# Reading a nanobody interface, one change at a time

A phenylalanine on a strand of the target gives this site its character: a greasy, aromatic patch with charged residues close by. The target is D,D-heptose 1,7-bisphosphate phosphatase from the Pseudomonas syringae group, possibly only one domain of it. The enzyme helps bacteria make a sugar building block of their lipopolysaccharide.

Target sequence: MARHYSADLKGLWFVGDSKGDLQAALAVDAQPVLVLTGKGRKTMNGEVPTGTLIFDDLAAVAAELIHTSASLNN

The binder is a nanobody, numbered sequentially along the chain shown.

Starting design: QVQLVESGGGLVQAGDSLRVSCAGSGFTFSNSALGWFRQAPGKEREFVASISAFGRTVYADSVRGRFTISRDNAESMMYLQMNSLKPEDTAVYYCAASDYLSGPGRSPDLYDYWGQGTQVTVSS

Co-folded model of the target and the binder:
């Protein structure tokens, strides 16, 4: 195992606000991430892929990535 | 049936510490973002602190450095350790949970489930 290799959180977080964005993430084996700005609240009320991470906005996504990297970086 | 039950409130003196607790049931506690809010008489409910399912915490400016939010997923408990209490911390404290939100949330409308509240009174 690489010393802090974060599976990188499935390699790449693919962030969007629509069902199409989430499906695009799955198509490239990225981690689907939904933000609730823009179309996101509407998208959340529908069907979202299992394992989708949901955040208030893009700033919240960035803060979580920084936190998660710090937690794994030891 | 989802339930959130707060406990641990009471009357304390300014400068004292108090820990309030929230027991959750009826949902997947470990996957939920959790929060503490408070409401003083005649005021709107105000954000206090939130903790994500990933352990990241955010605090209102008025409590940062004095309050610590934590969670125990094995026991389905959330806690708020309140140190250096002030009379302006007097309020009913509510726990809240969102079973969809992955990060911490400051807005009450992000939370689906709410407790009945526990009274904290800080006298001078």
């Amino acid at each position: 195992m690489a010393r802090h290799y974060s599976a990188d959180l499935k390699g790449l977080w693919f962030v969007g606000d629509s069902k199409g964005d989430l499906q695009a993430a799955l198509a490239v084996d990225a981690q689907p991430v939904l933000v609730l700005t823009g179309k996101g609240r509407k998208t959340m009320n529908g069907e979202v892929p299992t394992g989708t991470l949901i955040f208030d906005d893009l700033a919240a996504v960035a803060a979580e990535l920084i936190h998660t990297s710090a937690s794994l970086n030891n | 049936q989802v339930q959130l039950v707060e406990s641990g409130g009471g009357l304390v003196q300014a400068g004292d510490s108090l820990r309030v607790s929230c027991a959750g049931s009826g949902f997947t506690f470990s996957n939920s973002a959790l929060g503490w809010f408070r409401q003083a008489p005649g005021k709107e409910r105000e954000f206090v602190a939130s903790i994500s399912a990933f352990g990241r915490t955010v605090y209102a400016d008025s409590v940062r450095g004095r309050f610590t939010i934590s969670r125990d997923n094995a026991e389905s408990m959330m806690y708020l350790q309140m140190n250096s209490l002030k009379p302006e911390d007097t309020a009913v404290y509510y726990c809240a949970a969102s079973d969809y939100l992955s990060g911490p949330g400051r807005s009450p409308d992000l939370y689906d489930y709410w407790g009945q509240g526990t009274q904290v009174t800080v006298s001078s």

Every structure and binding effect here is computed rather than measured, and any of them could be mistaken.

That phenylalanine is Phe55. Beside it on the strand are Leu53 and Ile54, while Met44, Glu64 and His67 lie on helices and Arg41 adds a positive charge. In the starting model, the binder's CDR3 covers the strand: Leu101 packs against Phe55, Tyr100 against Met44 and Ile54, and Ser102 against Leu53 and Phe55, with hydrogen bonds to Ile54. Asp109 forms a salt bridge with Arg41. From CDR2, Phe54 packs against Leu53 and Glu64, and Arg56 pairs with Glu64.

Each design below is compared with the best design so far.

## 1. p.Tyr100Asn with p.Leu101Ile

What happens when two neighbouring CDR3 residues, Tyr100 and Leu101, become asparagine and isoleucine?

Prediction: together, p.Tyr100Asn and p.Leu101Ile weaken the modelled interaction, so the starting design stays in place. Tyr100 packed on the target's Met44 and Ile54, and Leu101 on Phe55. The new side chains have no reliable modelled placement, so their contacts can't be read. Asparagine's smaller, polar side chain may suit the greasy surface less well, but the pair can't be separated.

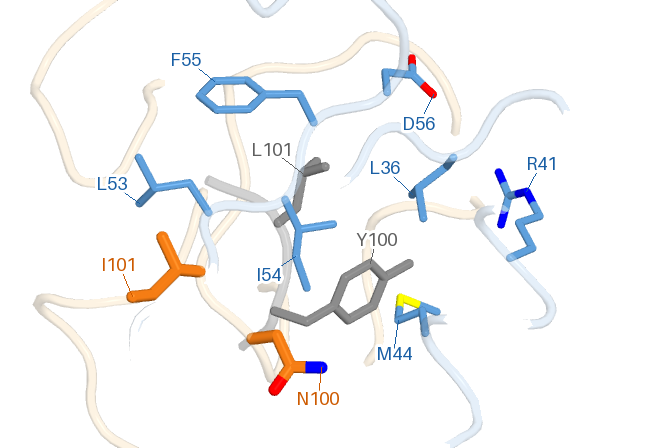
Close-up of p.Tyr100Asn and p.Leu101Ile laid onto the earlier design's pose, with old side chains gray, new ones orange and target residues including Met44, Ile54 and Phe55 blue. In every panel, a dashed line is a polar contact in that particular model; the text counts only contacts that most of the models share.

## 2. p.Tyr100Arg with p.Ser102Arg

Can CDR3 carry arginine at both 100 and 102?

Prediction: the design with p.Tyr100Arg and p.Ser102Arg is a poorer predicted binder, and neither change is kept. Ser102 had packed on the target's Leu53 and Phe55 while hydrogen bonding to Ile54 through both its backbone and its side chain. Neither arginine is placed dependably. Two bulky positive charges may be hard to fit here, though the model doesn't show which one matters more.

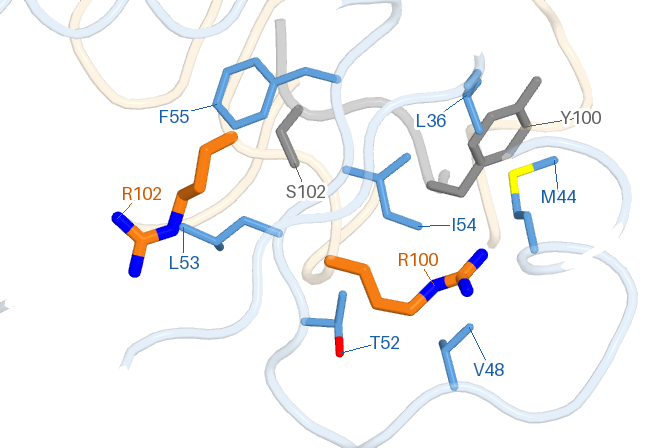
Close-up of p.Tyr100Arg and p.Ser102Arg beside target residues including Met44, Leu53, Ile54 and Phe55.

## 3. p.Gly103Lys with p.Asp109Glu

What if Gly103 gains a long, charged side chain while Asp109, further along CDR3, keeps its charge but grows slightly?

Prediction: p.Gly103Lys plus p.Asp109Glu is damaging, and the starting design remains the reference. Gly103 had only grazed the target's Ile54, Phe55 and Glu64, whereas Asp109 held a salt bridge with Arg41. The model is too unsure of the new side chains to show what replaces these contacts. Lysine's added bulk is one possible cause, but the test doesn't isolate it.

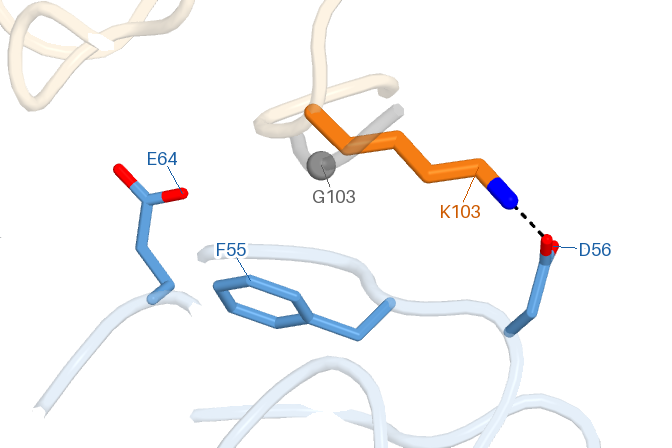
Close-up of p.Gly103Lys near the target's Phe55, Asp56 and Glu64.

## 4. p.Thr57Pro

Does it matter what sits at position 57, a CDR2 residue with no steady contact to the target?

Prediction: p.Thr57Pro is advantageous, and it is carried forward. Proline just touches the target's His67. Elsewhere, Gly103 gains a backbone-to-backbone hydrogen bond with Ile54, while the backbone of the binder's Phe54 loses its bond to His67. Proline's nonpolar surface may help a little, but one bond gained and one lost don't fully explain the improvement.

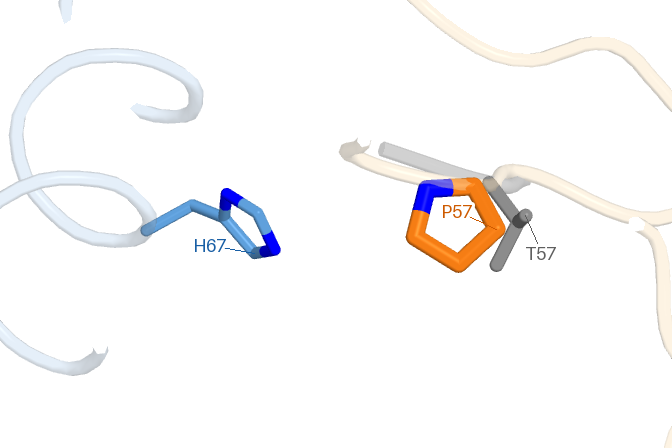
Close-up of p.Thr57Pro near the target's His67.

## 5. p.Tyr100Arg

With Pro57 in place, how does arginine fare at position 100 when Ser102 is left alone?

Prediction: computed binding goes up with p.Tyr100Arg, which joins the best design so far. In the preceding model Tyr100 packed on the target's Ile54; Arg100 packs on Met44 instead. Arginine's long side chain has a greasy stretch that may suit methionine. Since this change is favorable here, p.Ser102Arg becomes the likelier problem in the second design, although that test lacked Pro57.

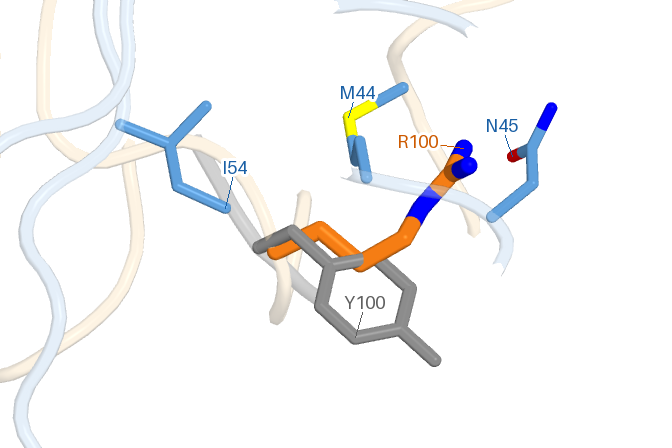
Close-up of p.Tyr100Arg near the target's Met44, Asn45 and Ile54.

## 6. p.Leu101Ile

Leucine and isoleucine are equally greasy but differently shaped, so can one replace the other at position 101 of CDR3?

Prediction: the effect of p.Leu101Ile is negative, and leucine stays. Leu101 packs on both Ile54 and Phe55 of the target, while Ile101 keeps only Ile54. Leu110 gains contact with Met44, but that doesn't make up the difference. Because greasiness barely changes, the fit of the side chain against Phe55 is the likely issue.

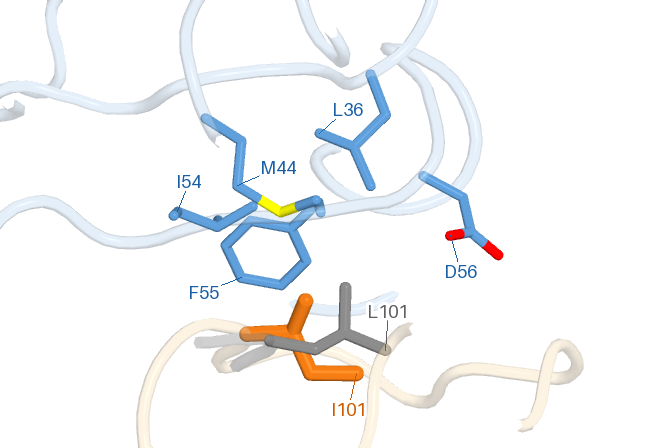
Close-up of p.Leu101Ile beside target residues including Met44, Ile54 and Phe55.

## 7. p.Leu101Phe with p.Gly105Asn

Would a larger aromatic at 101 and a polar side chain at 105, both in CDR3, give the target more to hold?

Prediction: p.Leu101Phe and p.Gly105Asn together make a much poorer predicted binder, and both are dropped. On paper, contacts are gained: Phe101 reaches Leu36 as well as Ile54 and Phe55, and Asn105 hydrogen bonds to Asp56. Yet Arg100 loses Met44, and Ser102 loses its packing on Phe55 and its side chain's bond to the backbone of Ile54. Phenylalanine's bulk may push these neighbours away, but the two changes remain entangled.

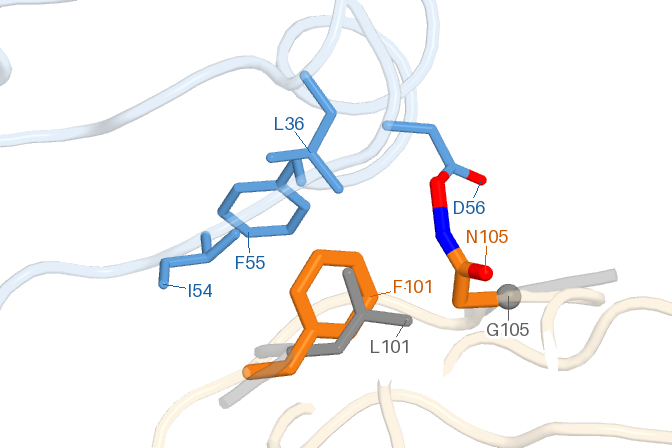
Close-up of p.Leu101Phe and p.Gly105Asn beside the target's Leu36, Ile54, Phe55 and Asp56.

## 8. p.Leu110Phe

Is there room for an aromatic ring at position 110, near the end of CDR3?

Prediction: p.Leu110Phe is strongly damaging, and leucine is retained. Leu110 packs on the target's Leu36 and Arg41. Phenylalanine is also greasy but bigger, and the model can't settle it with any confidence. Size is therefore a reasonable suspect, though no contact confirms it.

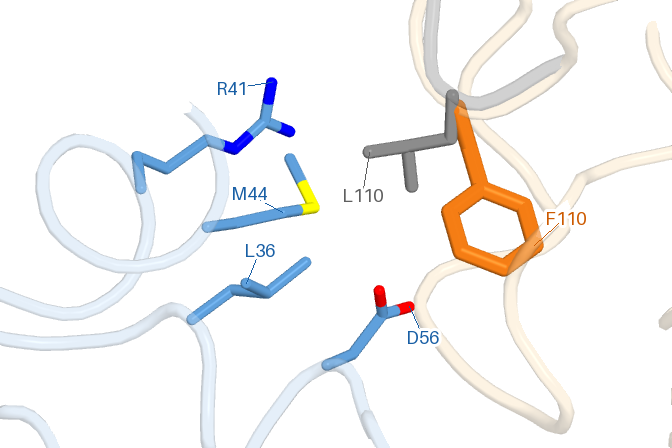
Close-up of p.Leu110Phe laid onto the earlier design's pose, near the target's Leu36, Arg41 and Met44.

## 9. p.Arg56Ser

How much depends on the positive charge of Arg56 in CDR2?

Prediction: the modelled interaction gets weaker with p.Arg56Ser, so arginine remains. Arg56 packs on the target's Ala63, Glu64 and His67 and forms a salt bridge with Glu64. Ser56 still touches Glu64 and His67 but is too short and uncharged to keep that salt bridge, which probably accounts for much of the loss. Ser102 also gives up its packing on Phe55.

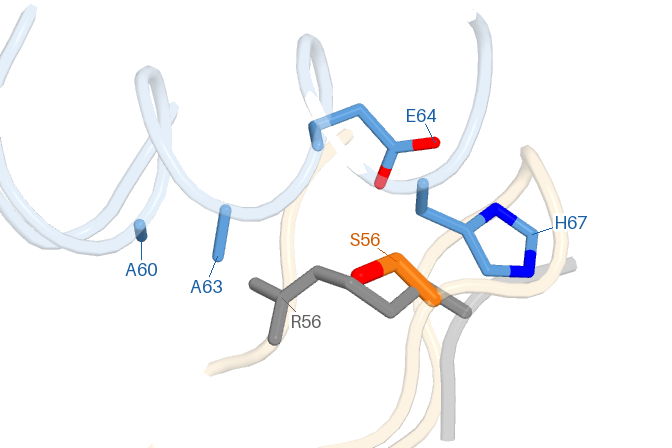
Close-up of p.Arg56Ser near the target's Ala63, Glu64 and His67.

## 10. p.Gly105Ser

What does a small polar side chain do on its own at position 105 of CDR3?

Prediction: p.Gly105Ser is a better predicted binder and becomes part of the best design so far. Gly105 merely brushed the target's Asp56, whereas Ser105 forms a hydrogen bond with it. A small polar group next to an acidic residue is a sensible match, and this bond is the likely source of the gain.

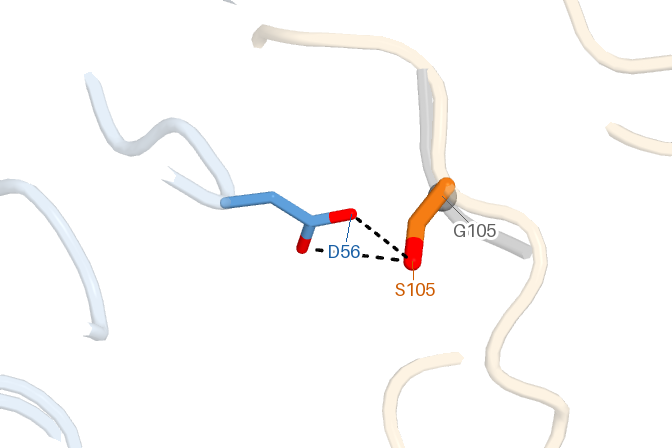
Close-up of p.Gly105Ser near the target's Asp56.

## 11. p.Leu101Phe with p.Arg106Asn

Now that Ser105 is present, does phenylalanine at 101 behave differently when Arg106, also in CDR3, becomes asparagine?

Prediction: computed binding falls sharply with p.Leu101Phe and p.Arg106Asn, and neither is kept. Phe101 again spreads widely, over Leu36, Ile54, Phe55 and Asp56 of the target. Arg106 had slight contact with Asp56, and Asn106 has none that lasts. Meanwhile Arg100 loses Met44 and Leu110 loses Arg41. The bulk of Phe101 may again disturb its neighbours, but this pair doesn't prove it.

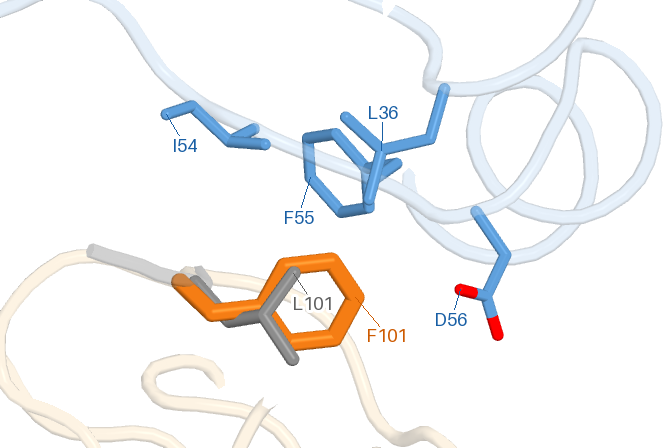
Close-up of p.Leu101Phe beside the target's Leu36, Ile54, Phe55 and Asp56.

## 12. p.Asp99Ser

Does removing a negative charge at position 99, at the start of CDR3, affect binding?

Prediction: p.Asp99Ser is tolerated, with essentially no change, and aspartate stays in the best design so far. Neither residue has a steady contact with the target. Arg100 does gain a hydrogen bond to the target's Asn45, yet the overall prediction doesn't move. One added polar contact evidently need not bring a gain.

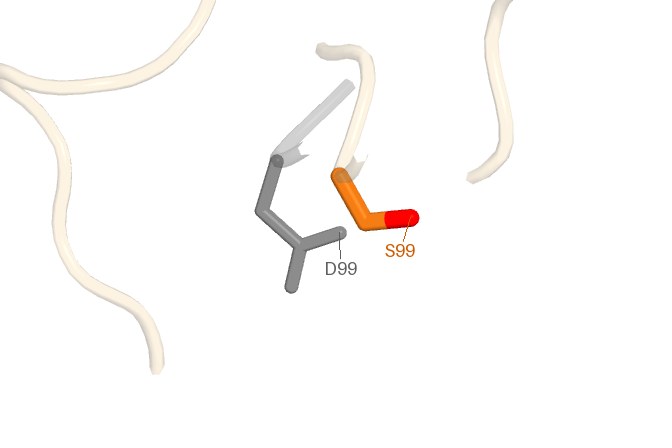
Close-up of p.Asp99Ser, with no target residue close enough to be drawn.

## 13. p.Ser102Lys

Can the serine at the centre of the CDR3 contact be replaced by lysine?

Prediction: p.Ser102Lys is severely damaging, and serine stays. Surprisingly much survives: Lys102 packs on the target's Leu53 and Phe55 and keeps the backbone-to-backbone hydrogen bond with Ile54. What goes is the side chain's own bond to the backbone of Ile54. That loss, along with a long charged chain in a tight, greasy spot, plausibly explains the drop.

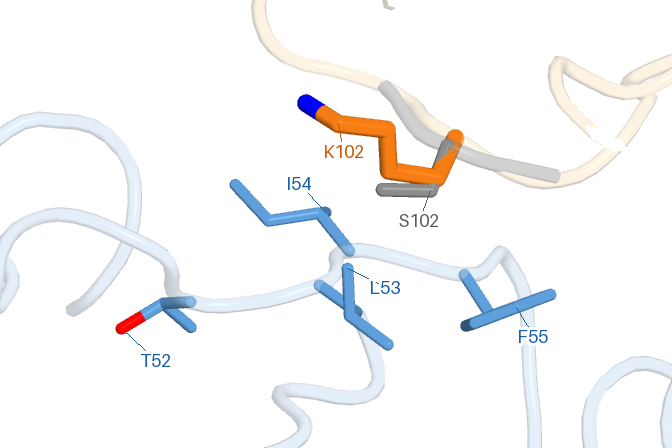
Close-up of p.Ser102Lys beside the target's Leu53, Ile54 and Phe55.

## 14. p.Ser52Arg

Ser52 in CDR2 hydrogen bonds to the target's Glu64, so would a positive charge there do better?

Prediction: the effect of p.Ser52Arg is strongly negative, and serine is kept. Opposite charges look promising on paper, but the model finds no dependable position for Arg52. The much larger side chain may simply not fit where serine did.

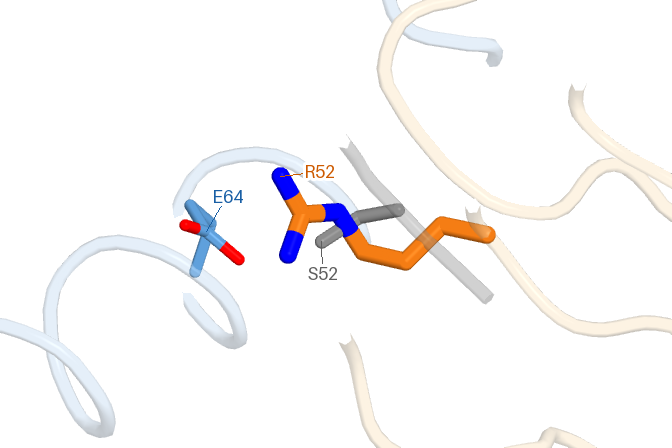
Close-up of p.Ser52Arg near the target's Glu64.

## 15. p.Ala53Ile with p.Pro104Ala

What follows from enlarging a greasy residue in CDR2 while trimming one in CDR3?

Prediction: p.Ala53Ile and p.Pro104Ala together strengthen the modelled interaction, and both are carried forward. The binder's Ile53 lightly touches the target's Leu53, where Ala53 had no steady contact. Ala104 keeps a faint touch on Asp56 but loses the one on Glu64. Nearby, the binder's Phe54 now packs on Trp13, and Ser102 on Ile54. More greasy contact may explain the gain, but the two changes can't be credited separately.

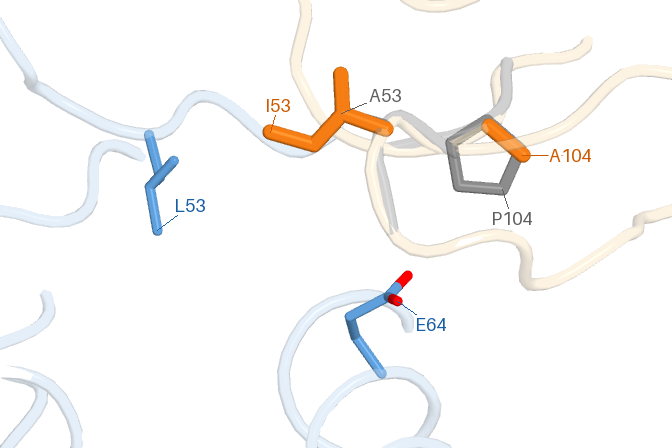
Close-up of p.Ala53Ile and p.Pro104Ala near the target's Leu53 and Glu64.

## 16. p.Ser105Gly

In this new setting, does position 105 still need its serine?

Prediction: p.Ser105Gly makes a poorer predicted binder, so serine stays. The hydrogen bond to the target's Asp56 shrinks to a passing touch, and Leu110 loses its packing on Leu36 and Arg41. Glycine has no polar side chain to offer Asp56, which fits the earlier comparison at this position.

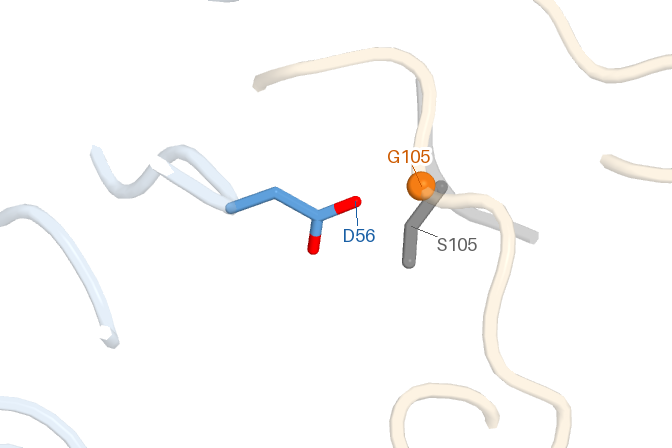
Close-up of p.Ser105Gly near the target's Asp56.

## 17. p.Ser105Arg

Would a full positive charge at 105 serve Asp56 better than serine does?

Prediction: p.Ser105Arg leaves computed binding about level, and it isn't adopted. Arg105 packs on the target's Asp56 and forms a salt bridge with it, but also sits near Arg41, a like charge. Leu101 loses Ile54 and Leu110 loses Leu36. The new attraction is probably offset by these costs.

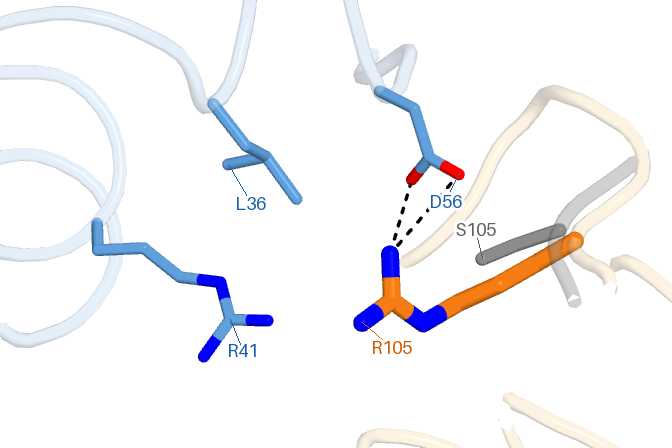
Close-up of p.Ser105Arg near the target's Leu36, Arg41 and Asp56.

## 18. p.Asp109Glu

Does the CDR3 partner of Arg41 have to be aspartate?

Prediction: p.Asp109Glu makes no real difference, and aspartate remains. Both acids form the salt bridge with the target's Arg41, so the negative charge seems to matter more than the exact length. This also shifts suspicion for the third design towards p.Gly103Lys, though the surrounding sequence has changed since then.

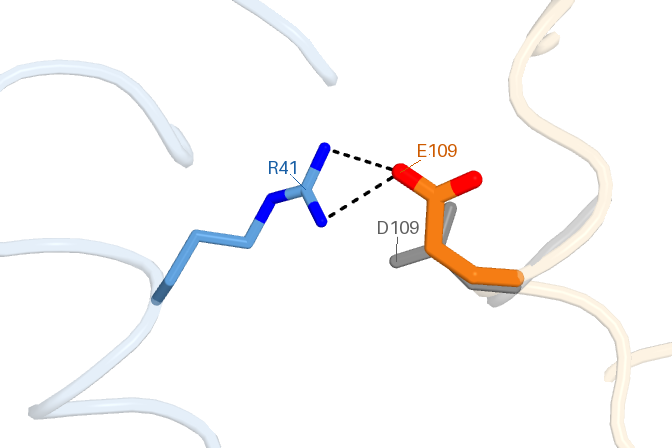
Close-up of p.Asp109Glu near the target's Arg41.

## 19. p.Gly55Tyr

Can a large aromatic at position 55 of CDR2 find something to hold?

Prediction: p.Gly55Tyr is neutral, and glycine stays. Both residues only skim the target's His67. Tyrosine brings much more surface, but the model shows it making no firmer contact, which fits the flat result.

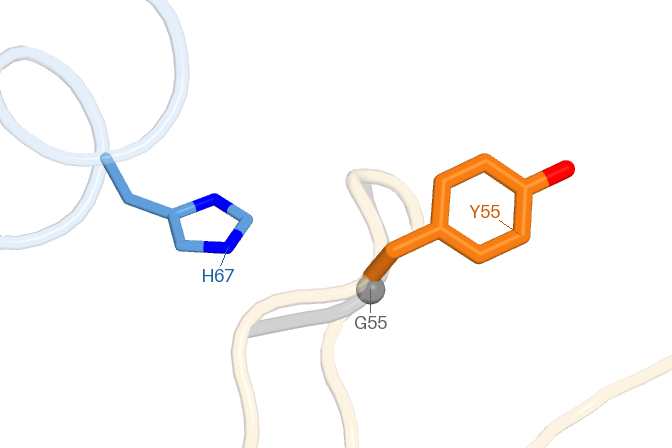
Close-up of p.Gly55Tyr near the target's His67.

## The best design overall

The strongest predicted binder is the design from the fifteenth test, carrying p.Ala53Ile, p.Thr57Pro, p.Tyr100Arg, p.Pro104Ala and p.Gly105Ser. It is predicted to bind far better than the starting design, and its modelled interface is confident.

Final design: QVQLVESGGGLVQAGDSLRVSCAGSGFTFSNSALGWFRQAPGKEREFVASISIFGRPVYADSVRGRFTISRDNAESMMYLQMNSLKPEDTAVYYCAASDRLSGASRSPDLYDYWGQGTQVTVSS

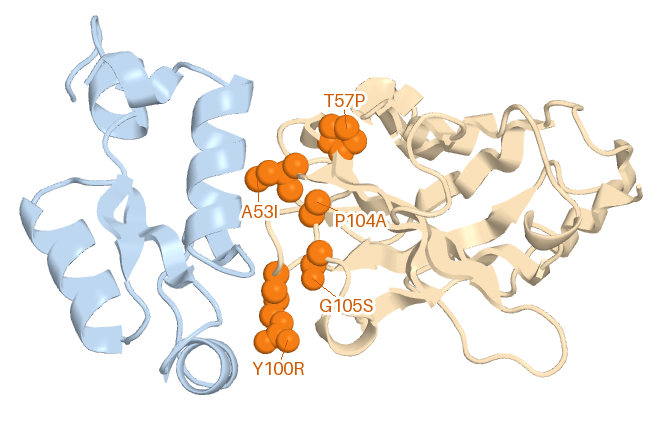
The whole final complex, with the target pale blue, the binder pale orange and the side chains that differ from the start shown as orange spheres.

## What this target wants from a binder

The predictions favor a compact CDR3 laid against the strand. Position 102 carries the centre and wants a small serine that can hydrogen bond to Ile54; lysine there is harmful, and arginine probably is too. Position 101 wants leucine: isoleucine loses ground, and phenylalanine appears in two much weaker designs, though never alone. Position 110 also favors leucine over phenylalanine. At 100, arginine over Met44 is preferred to tyrosine.

Charges work best where they have a partner. Position 56 wants arginine for Glu64, and 109 wants an acid for Arg41, with aspartate and glutamate about equal. Position 105 needs a side chain that can engage Asp56: serine beats glycine, while arginine merely matches serine.

In CDR2, the binder's Phe54 packs on Trp13, Leu53, Glu64 and Thr68, though it was never varied. Position 52 favors a small serine over arginine, and proline helps at 57 for reasons the contacts only partly show. Isoleucine at 53 and alanine at 104 are favored only as a pair. Above all, the predictions advise against forcing bulk into the tightly packed positions: new contacts there can cost more than they bring.